Side-chain edits in a nanobody designed against an actinomycete MoaD/ThiS family protein

Target sequence: MADPHSISVRYFAAAADVSGCRSEVVAISPDNTLAELVAVLVGRYGPEMERVLSVSAFLVGDELTRDVSRASGSAVDILPPFAGG

Starting nanobody sequence: EVQLVESGGGQVETGGSLRLSCQASGSLSGLHVVAWFRQRPGKEREFVATILISKGRATYGSSVKGRFTISRDNAKSTVYLQMNSLKPEDTAVYYCYALRGLPSSWGQGTQVTVSS

Backbone model:
């Protein structure tokens, strides 16, 4: 799984609730965009995940972003608003 | 709002092939990702394949990798799913999906039935 065709995803708060896990490996390249990651996650977990992602930020390395056109990198944290938004 | 029209579904024997088409309203260049999902009987909708429009890069679900190919024709604003070596477990409604922004857009689905 440590190859150029997979990334690690960690889920926080509502994202963890919807996915049912704290982390997983997703079969996309670190050069793939967050948009590609969003498509995979929405397909896997359905409209609840789409709703969570629409209000989430993505931590890629040290950068917090909502710009889905950016590369995902090898590890992405999904950070929806915590308690009270 | 992107409209998506799927076609190419039908019935085919095990080992056969089908090619699905998804025509998008307007140019594909306005989209980040086009993808195919499917819903098998009694199962939740699952990821099949994506294509990143800017680069043509494809990704695949593990159950279809090596058998299915996603591609695009920018001139026709169309994304294809070539399905080879079909198995009964590939029987499902297949949905086209497009991401320009959230919420994303979905097609109405096309039925694929693989008979033994």
């Amino acid at each position: 799984m440590a190859d150029p065709h997979s990334i690690s995803v960690r889920y926080f708060a509502a994202a963890a609730d919807v996915s049912g896990c704290r982390s997983e490996v997703v079969a996309i390249s670190p050069d793939n965009t967050l948009a590609e990651l969003v498509a995979v996650l929405v397909g896997r977990y359905g409209p609840e995940m789409e709703r969570v992602l629409s209000v989430s930020a993505f931590l890629v390395g040290d950068e917090l972003t909502r710009d889905v056109s950016r590369a995902s990198g090898s590890a992405v944290d999904i950070l929806p608003p915590f308690a009270g938004g | 709002e992107v409209q998506l029209v799927e076609s190419g579904g039908g019935q085919v024997e095990t080992g056969g092939s089908l090619r699905l088409s998804c025509q998008a309203s307007g140019s594909l260049s306005g989209l980040h990702v086009v993808a195919w999902f499917r819903q098998r009987p009694g199962k939740e909708r699952e990821f099949v394949a994506t294509i990143l429009i800017s680069k043509g890069r494809a990704t695949y679900g593990s159950s279809v990798k090596g058998r299915f190919t996603i591609s695009r024709d920018n001139a026709k604003s169309t994304v294809y799913l070539q399905m080879n070596s079909l198995k009964p477990e590939d029987t499902a409604v297949y949905y086209c999906y497009a991401l320009r922004g959230l919420p994303s857009s979905w097609g109405q689905g096309t039925q694929v039935t693989v008979s033994s």

The site centered on a helical face of the target running from Ala35 to Gly43, flanked by Asp31 to Thr33, Glu50 to Phe58 and the loop around Val68. Both chains were numbered sequentially, without an antibody scheme. All structures and binding effects were computed, and none was tested experimentally. Each design was compared with its parent, the best design up to that point.

The first design combined T50V in CDR2 with L99P in CDR3 and was predicted to bind far worse. In the parent, binder Thr50 grazed target Ala39, and Leu99 lay against target Ala35 and Val38. The variant could not be placed reliably. Proline may have distorted the loop, but neither edit was tested alone.

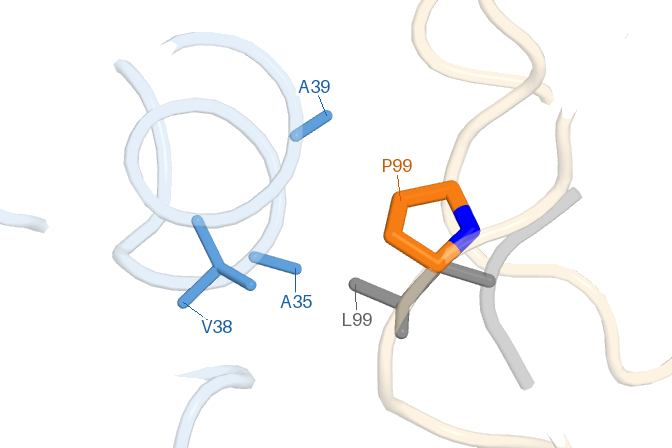
L99P laid onto the parent's pose near target Ala35, Val38 and Ala39, with the old side chain gray, the new one orange and target residues blue. The close-ups each come from a single predicted structure, whose polar contacts are dashed; a bond that most other predictions lack is treated as absent in the text.

L99M alone had a negative predicted effect. No dependable pose emerged, although methionine is also hydrophobic. Leucine's branched shape may have suited target Ala35 and Val38 better than a flexible chain.

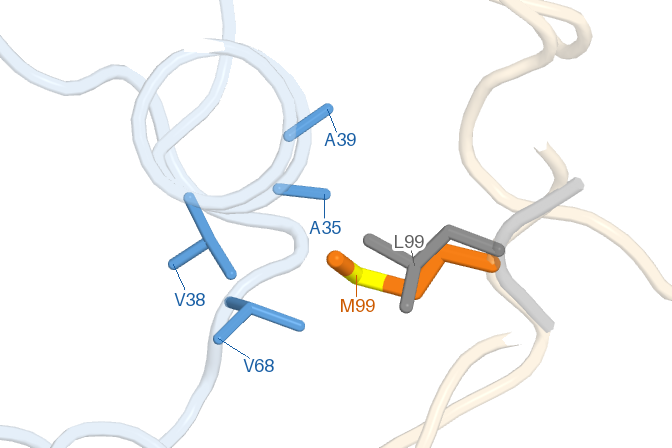
L99M beside target Ala35, Val38, Ala39 and Val68.

G30S in CDR1, together with P103R in CDR3, came out behind in the prediction. Binder Gly30 had made no consistent contact, and Pro103 only brushed target Glu50. The variant's placement was uncertain, and the contacts offered no explanation.

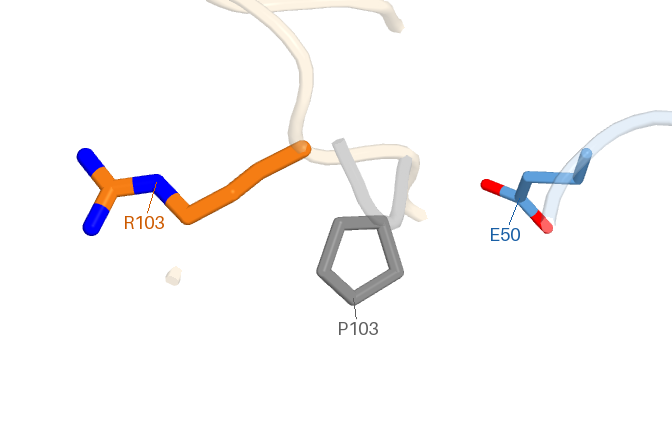
P103R overlaid on the parent's pose near target Glu50.

The design carrying L52N in CDR2 and Y97W in CDR3 was predicted to bind better and became the parent. Leu52 had rested against target Thr33 and Glu36, whereas asparagine hydrogen-bonded to Glu36. Tryptophan kept the tyrosine's contact with target Ala39, added Val38 and hydrogen-bonded to Glu50. Binder Trp106 also reached that glutamate, while Ser104 lost its backbone bond to it. Both new side chains offered a donor to an acidic residue, a plausible source of their joint advantage.

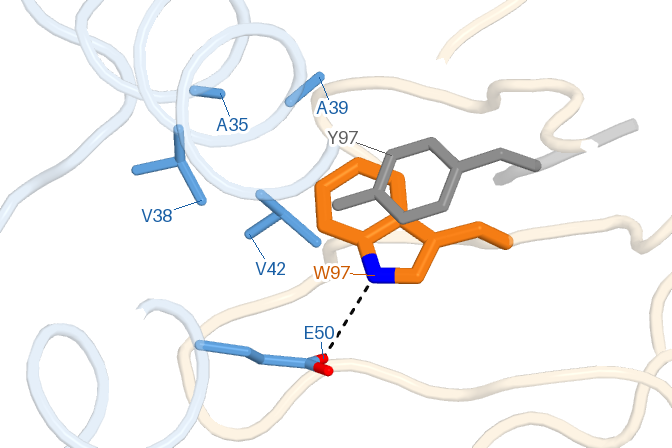
Y97W among target Ala35, Val38, Ala39, Val42 and Glu50.

V33L in CDR1 with L102M in CDR3 was expected to give a weaker binder. Leucine met the same target residues as valine, Ala35 and Glu36, while binder Asn52 lost its packing against Glu36. Methionine retained target Leu53 and Ser54 but traded Phe58 for Val38. The cost could not be assigned to either edit.

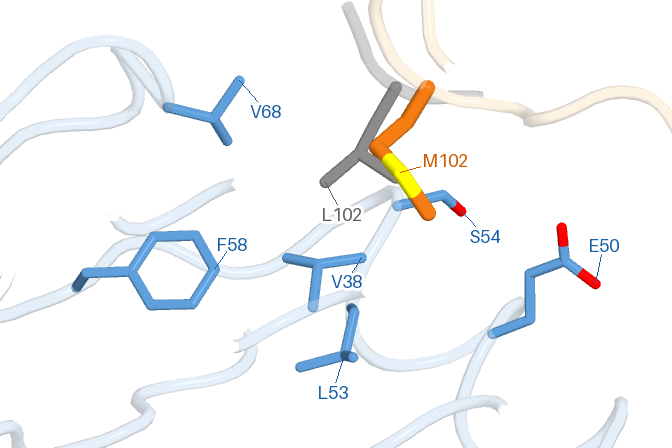
L102M near target Val38, Leu53, Ser54 and Phe58.

S104Y in CDR3 had a large negative predicted effect. Serine had hydrogen-bonded to target Glu50, and the tyrosine variant found no convincing pose. The ring may have been hard to accommodate in this parent's loop.

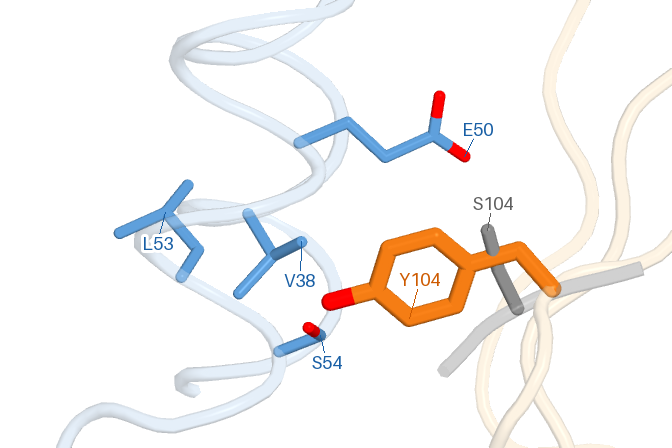
S104Y near target Val38, Glu50, Leu53 and Ser54.

Pairing R57K in CDR2 with L99T gave a design predicted to bind worse. Arginine had formed a salt bridge with target Glu36, bonded to the Asp31 backbone and touched Asn32. Lysine instead formed a salt bridge with Asp31 and a hydrogen bond with Asn32, leaving Glu36. Threonine only skimmed target Ala35, where leucine had covered Ala35, Val38 and Val68. Either loss could have mattered.

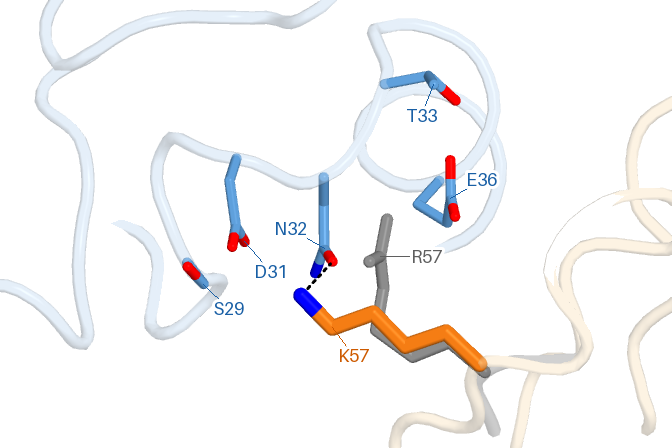
R57K beside target Asp31, Asn32, Thr33 and Glu36.

W97N with S104N came out far behind in the prediction. The edits replaced two hydrogen-bond partners of target Glu50, and no reliable complex was obtained. Asparagine can donate such bonds, but probably could not replace tryptophan's broad cover of target Val38 and Ala39.

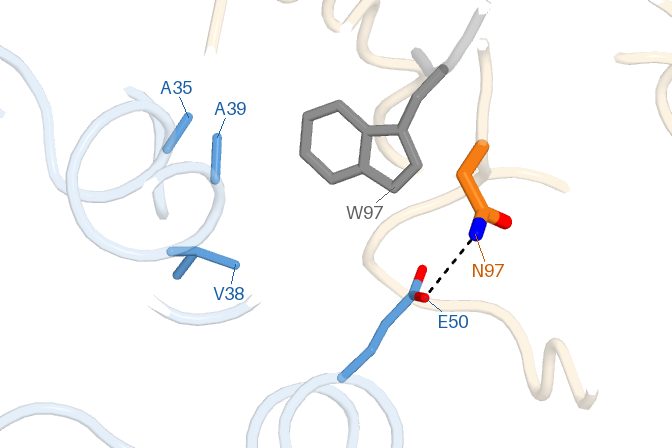
W97N near target Ala35, Val38, Ala39 and Glu50.

For L102S with S104I, the predicted effect was negative. Serine kept just a faint contact with target Ser54, where leucine had engaged Leu53, Ser54 and Phe58. Isoleucine leaned on target Glu50 without the former hydrogen bond. The design thus gave up both hydrophobic and polar contacts, and either loss may have contributed.

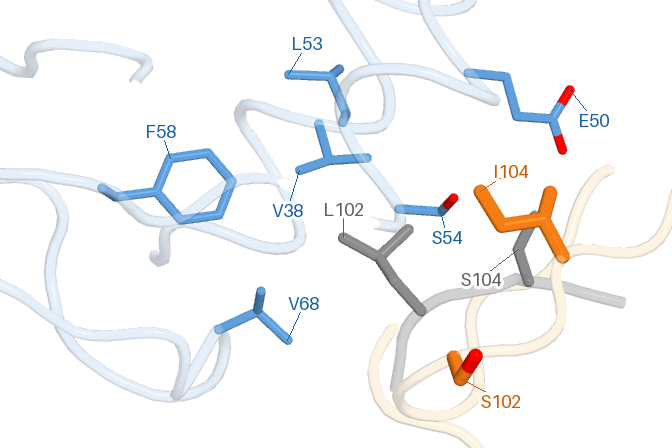
L102S and S104I near target Glu50, Leu53, Ser54 and Phe58.

P103R on its own was predicted to bind far better and was carried forward. Proline had only brushed target Ser54, and arginine made no lasting contact. However, the neighboring binder Leu102 gained target Arg66 and Val68, while Arg57 lost its contact with Asn32. The benefit was therefore probably indirect, perhaps because removing proline let CDR3 settle differently. The earlier design containing this edit had also carried G30S and had a different parent.

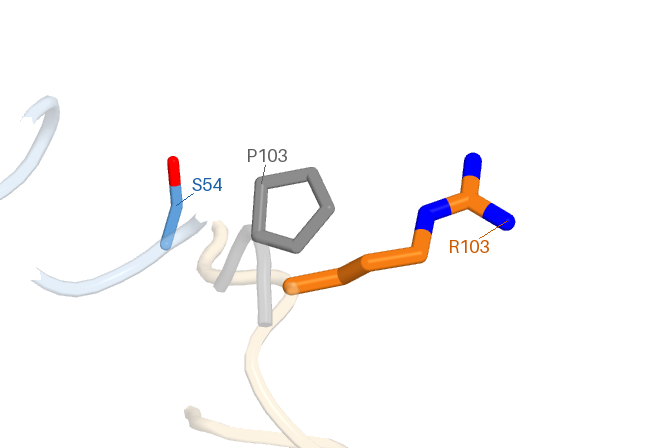
P103R near target Ser54.

V33L, now alone, was expected to make a weaker binder. Contacts with target Ala35 and Glu36 persisted, but binder Asn52 again lost its packing against Glu36, and Arg57 lost its salt bridge. The longer side chain apparently disturbed its neighbors' hold on that glutamate.

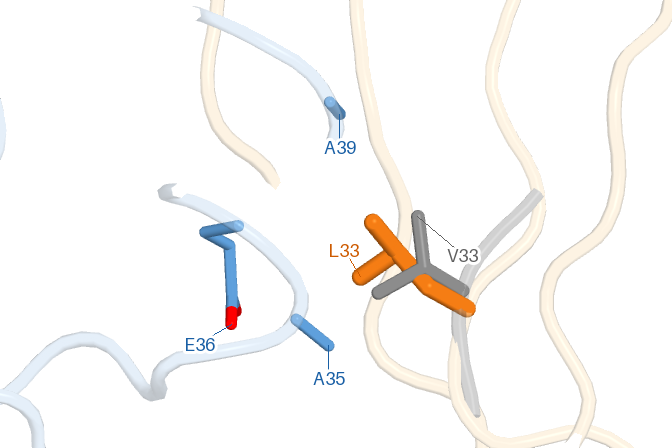
V33L beside target Ala35, Glu36 and Ala39.

W97F came out behind in the prediction. Phenylalanine kept target Ala39 but lost Val38 and the hydrogen bond to Glu50, and binder Phe37 slipped off Ala39. Aromatic character alone seemed insufficient without the indole's size and NH donor.

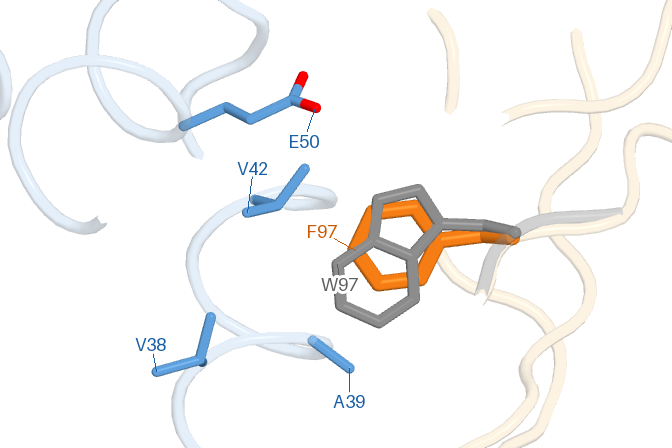
W97F among target Val38, Ala39, Val42 and Glu50.

H32D in CDR1 with T50V had a positive predicted effect, and this design became the parent. Aspartate retained the histidine's contact with target Val68 but not Ser69. Valine sat against target Glu36 and Ala39, which threonine had merely grazed, and binder Asn52 gained a hydrogen bond to target Thr33. A methyl in place of a hydroxyl plausibly suited Ala39, although the edits' contributions were not separated.

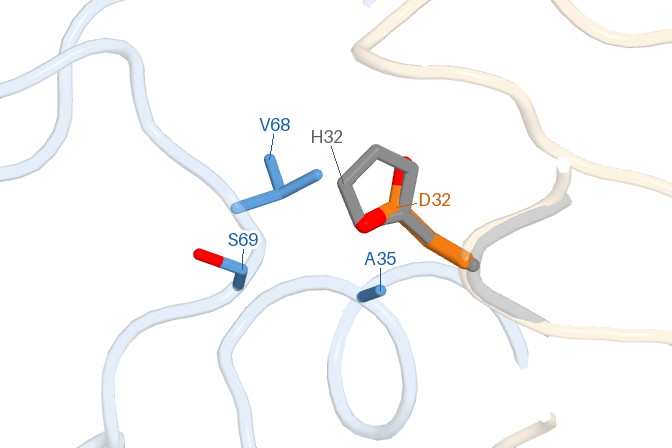
H32D near target Ala35, Val68 and Ser69.

On this parent, S104Y was predicted to bind about equally well and was not retained. Tyrosine exchanged the hydrogen bond to target Glu50 for packing against Glu50 and Ser54, while binder Asp32 lost target Val68. The contrast with the earlier S104Y design suggested that tolerance of the ring depended on the surrounding sequence, possibly including Arg103.

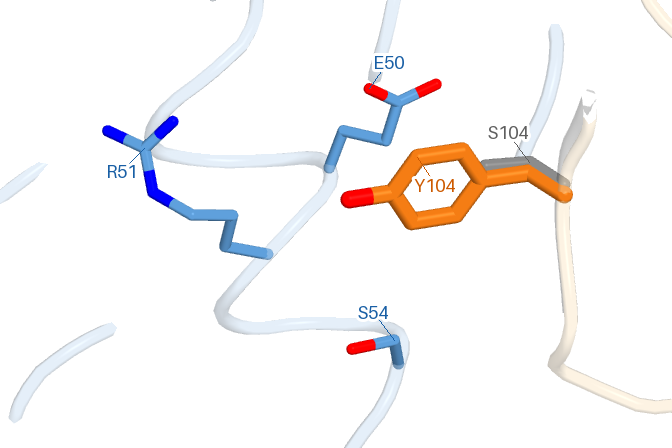
S104Y beside target Glu50, Arg51 and Ser54.

N52L with W97Y, restoring both starting residues, was predicted to bind far worse. Leucine touched target Thr33 and Glu36 but could not hydrogen-bond to them, and tyrosine kept Ala39 while losing Val38 and Glu50. Binder Thr59 also lost its hydrogen bond to target Asn32. The reversal supported the value of Asn52 and Trp97 as a pair.

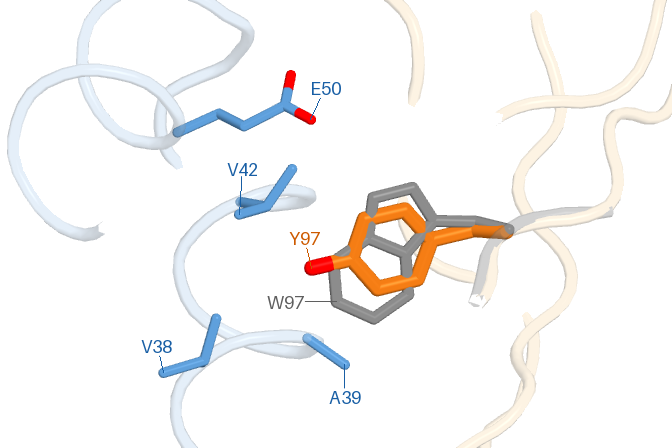
W97Y among target Val38, Ala39, Val42 and Glu50.

N52Y with T59D, both in CDR2, was expected to give a much weaker binder. The replaced residues had hydrogen-bonded to target Asn32, Thr33 and Glu36, and the variant's pose was unreliable. A bulky ring, or a new negative charge near target Asp31 and Glu36, may have disrupted this network.

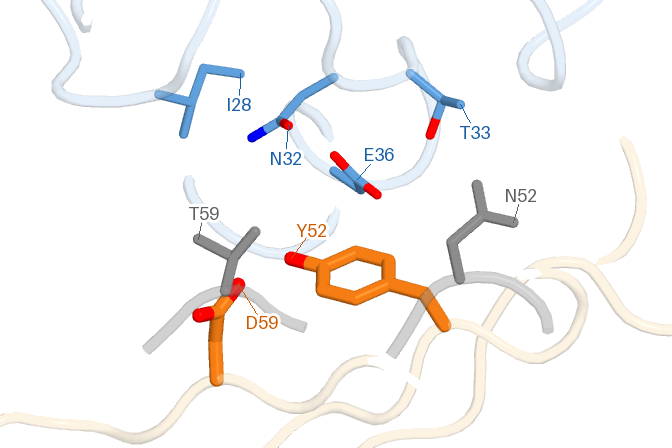
N52Y and T59D near target Ile28, Asn32, Thr33 and Glu36.

The binder edits A35L in CDR1 and K55H in CDR2 came out far behind in the prediction. Histidine, like lysine, only skimmed target Thr33. Leucine pressed on target Ala39, which alanine had scarcely reached, but binder Phe37 and Phe47 both lost Ala39, and Asp32 shifted from target Val68 to Ala35. The added bulk may have held the framework away from the helix, though A35L was not isolated.

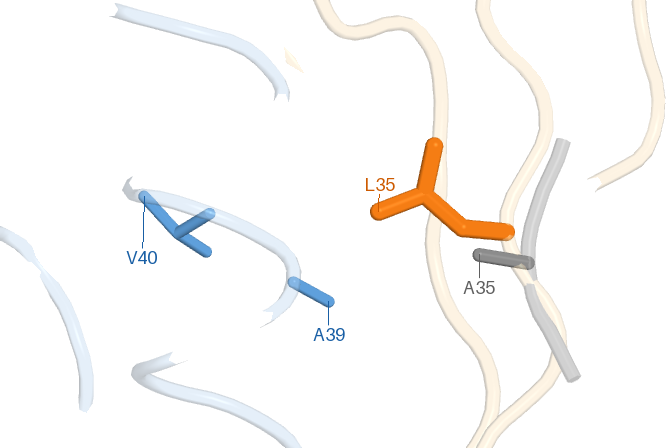
Binder edit A35L beside target Ala39 and Val40.

V50H with R57S had a strongly negative predicted effect. Histidine gained a hydrogen bond to target Glu36 but lost valine's contact with Ala39. Serine gave up arginine's salt bridge to Glu36 and its bond to the Asp31 backbone, which binder Lys55 took over. Binder Asn52 also lost its bond to target Thr33, and Phe47 left Ala39. The new bonds apparently did not offset these losses.

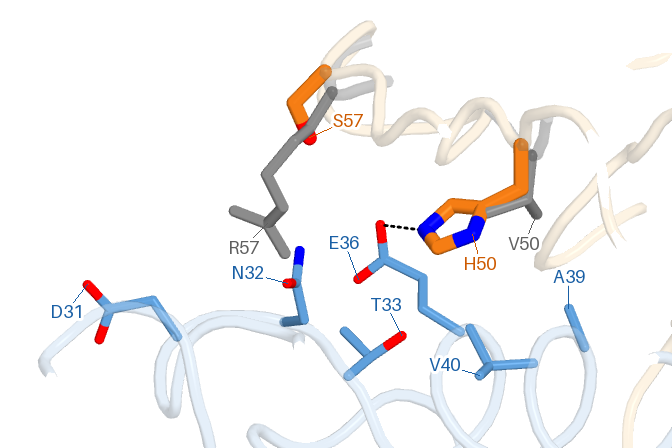
V50H and R57S near target Asp31, Asn32, Thr33, Glu36 and Ala39.

The best design overall carried H32D, T50V, L52N, Y97W and P103R. It had a confidently modeled interface and was predicted to bind far better than the starting nanobody.

Final nanobody sequence: EVQLVESGGGQVETGGSLRLSCQASGSLSGLDVVAWFRQRPGKEREFVAVINISKGRATYGSSVKGRFTISRDNAKSTVYLQMNSLKPEDTAVYYCWALRGLRSSWGQGTQVTVSS

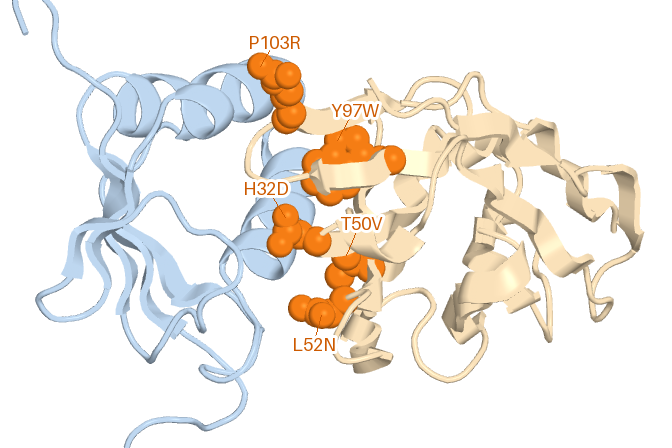
The final complex, with the target pale blue, the binder pale orange and side chains differing from the start as orange spheres.

Overall, the predictions favored close hydrophobic cover of the target helix, with hydrogen-bond donors facing its two nearby glutamates. Binder Val33, Val50, Trp97 and Leu99, with framework Phe37 and Phe47, covered the helix from target Ala35 to Gly43, and Leu102 reached target Phe58 and Val68. Target Glu36 and the adjoining loop were best served by a small amide at binder position 52, arginine at 57 and threonine at 59. Target Glu50 was met by Trp97, Ser104 and Trp106, with the serine replaceable by tyrosine in one parent. Arginine was preferred to proline at binder position 103, despite making no consistent contact itself.

The predictions argued against leucine at binder position 33, methionine at 99 and phenylalanine at 97. Paired edits also cautioned against extra bulk at 35, 50 or 52, small polar residues at 97, 99 or 102, acid at 59, and giving up the Arg57 salt bridge to target Glu36.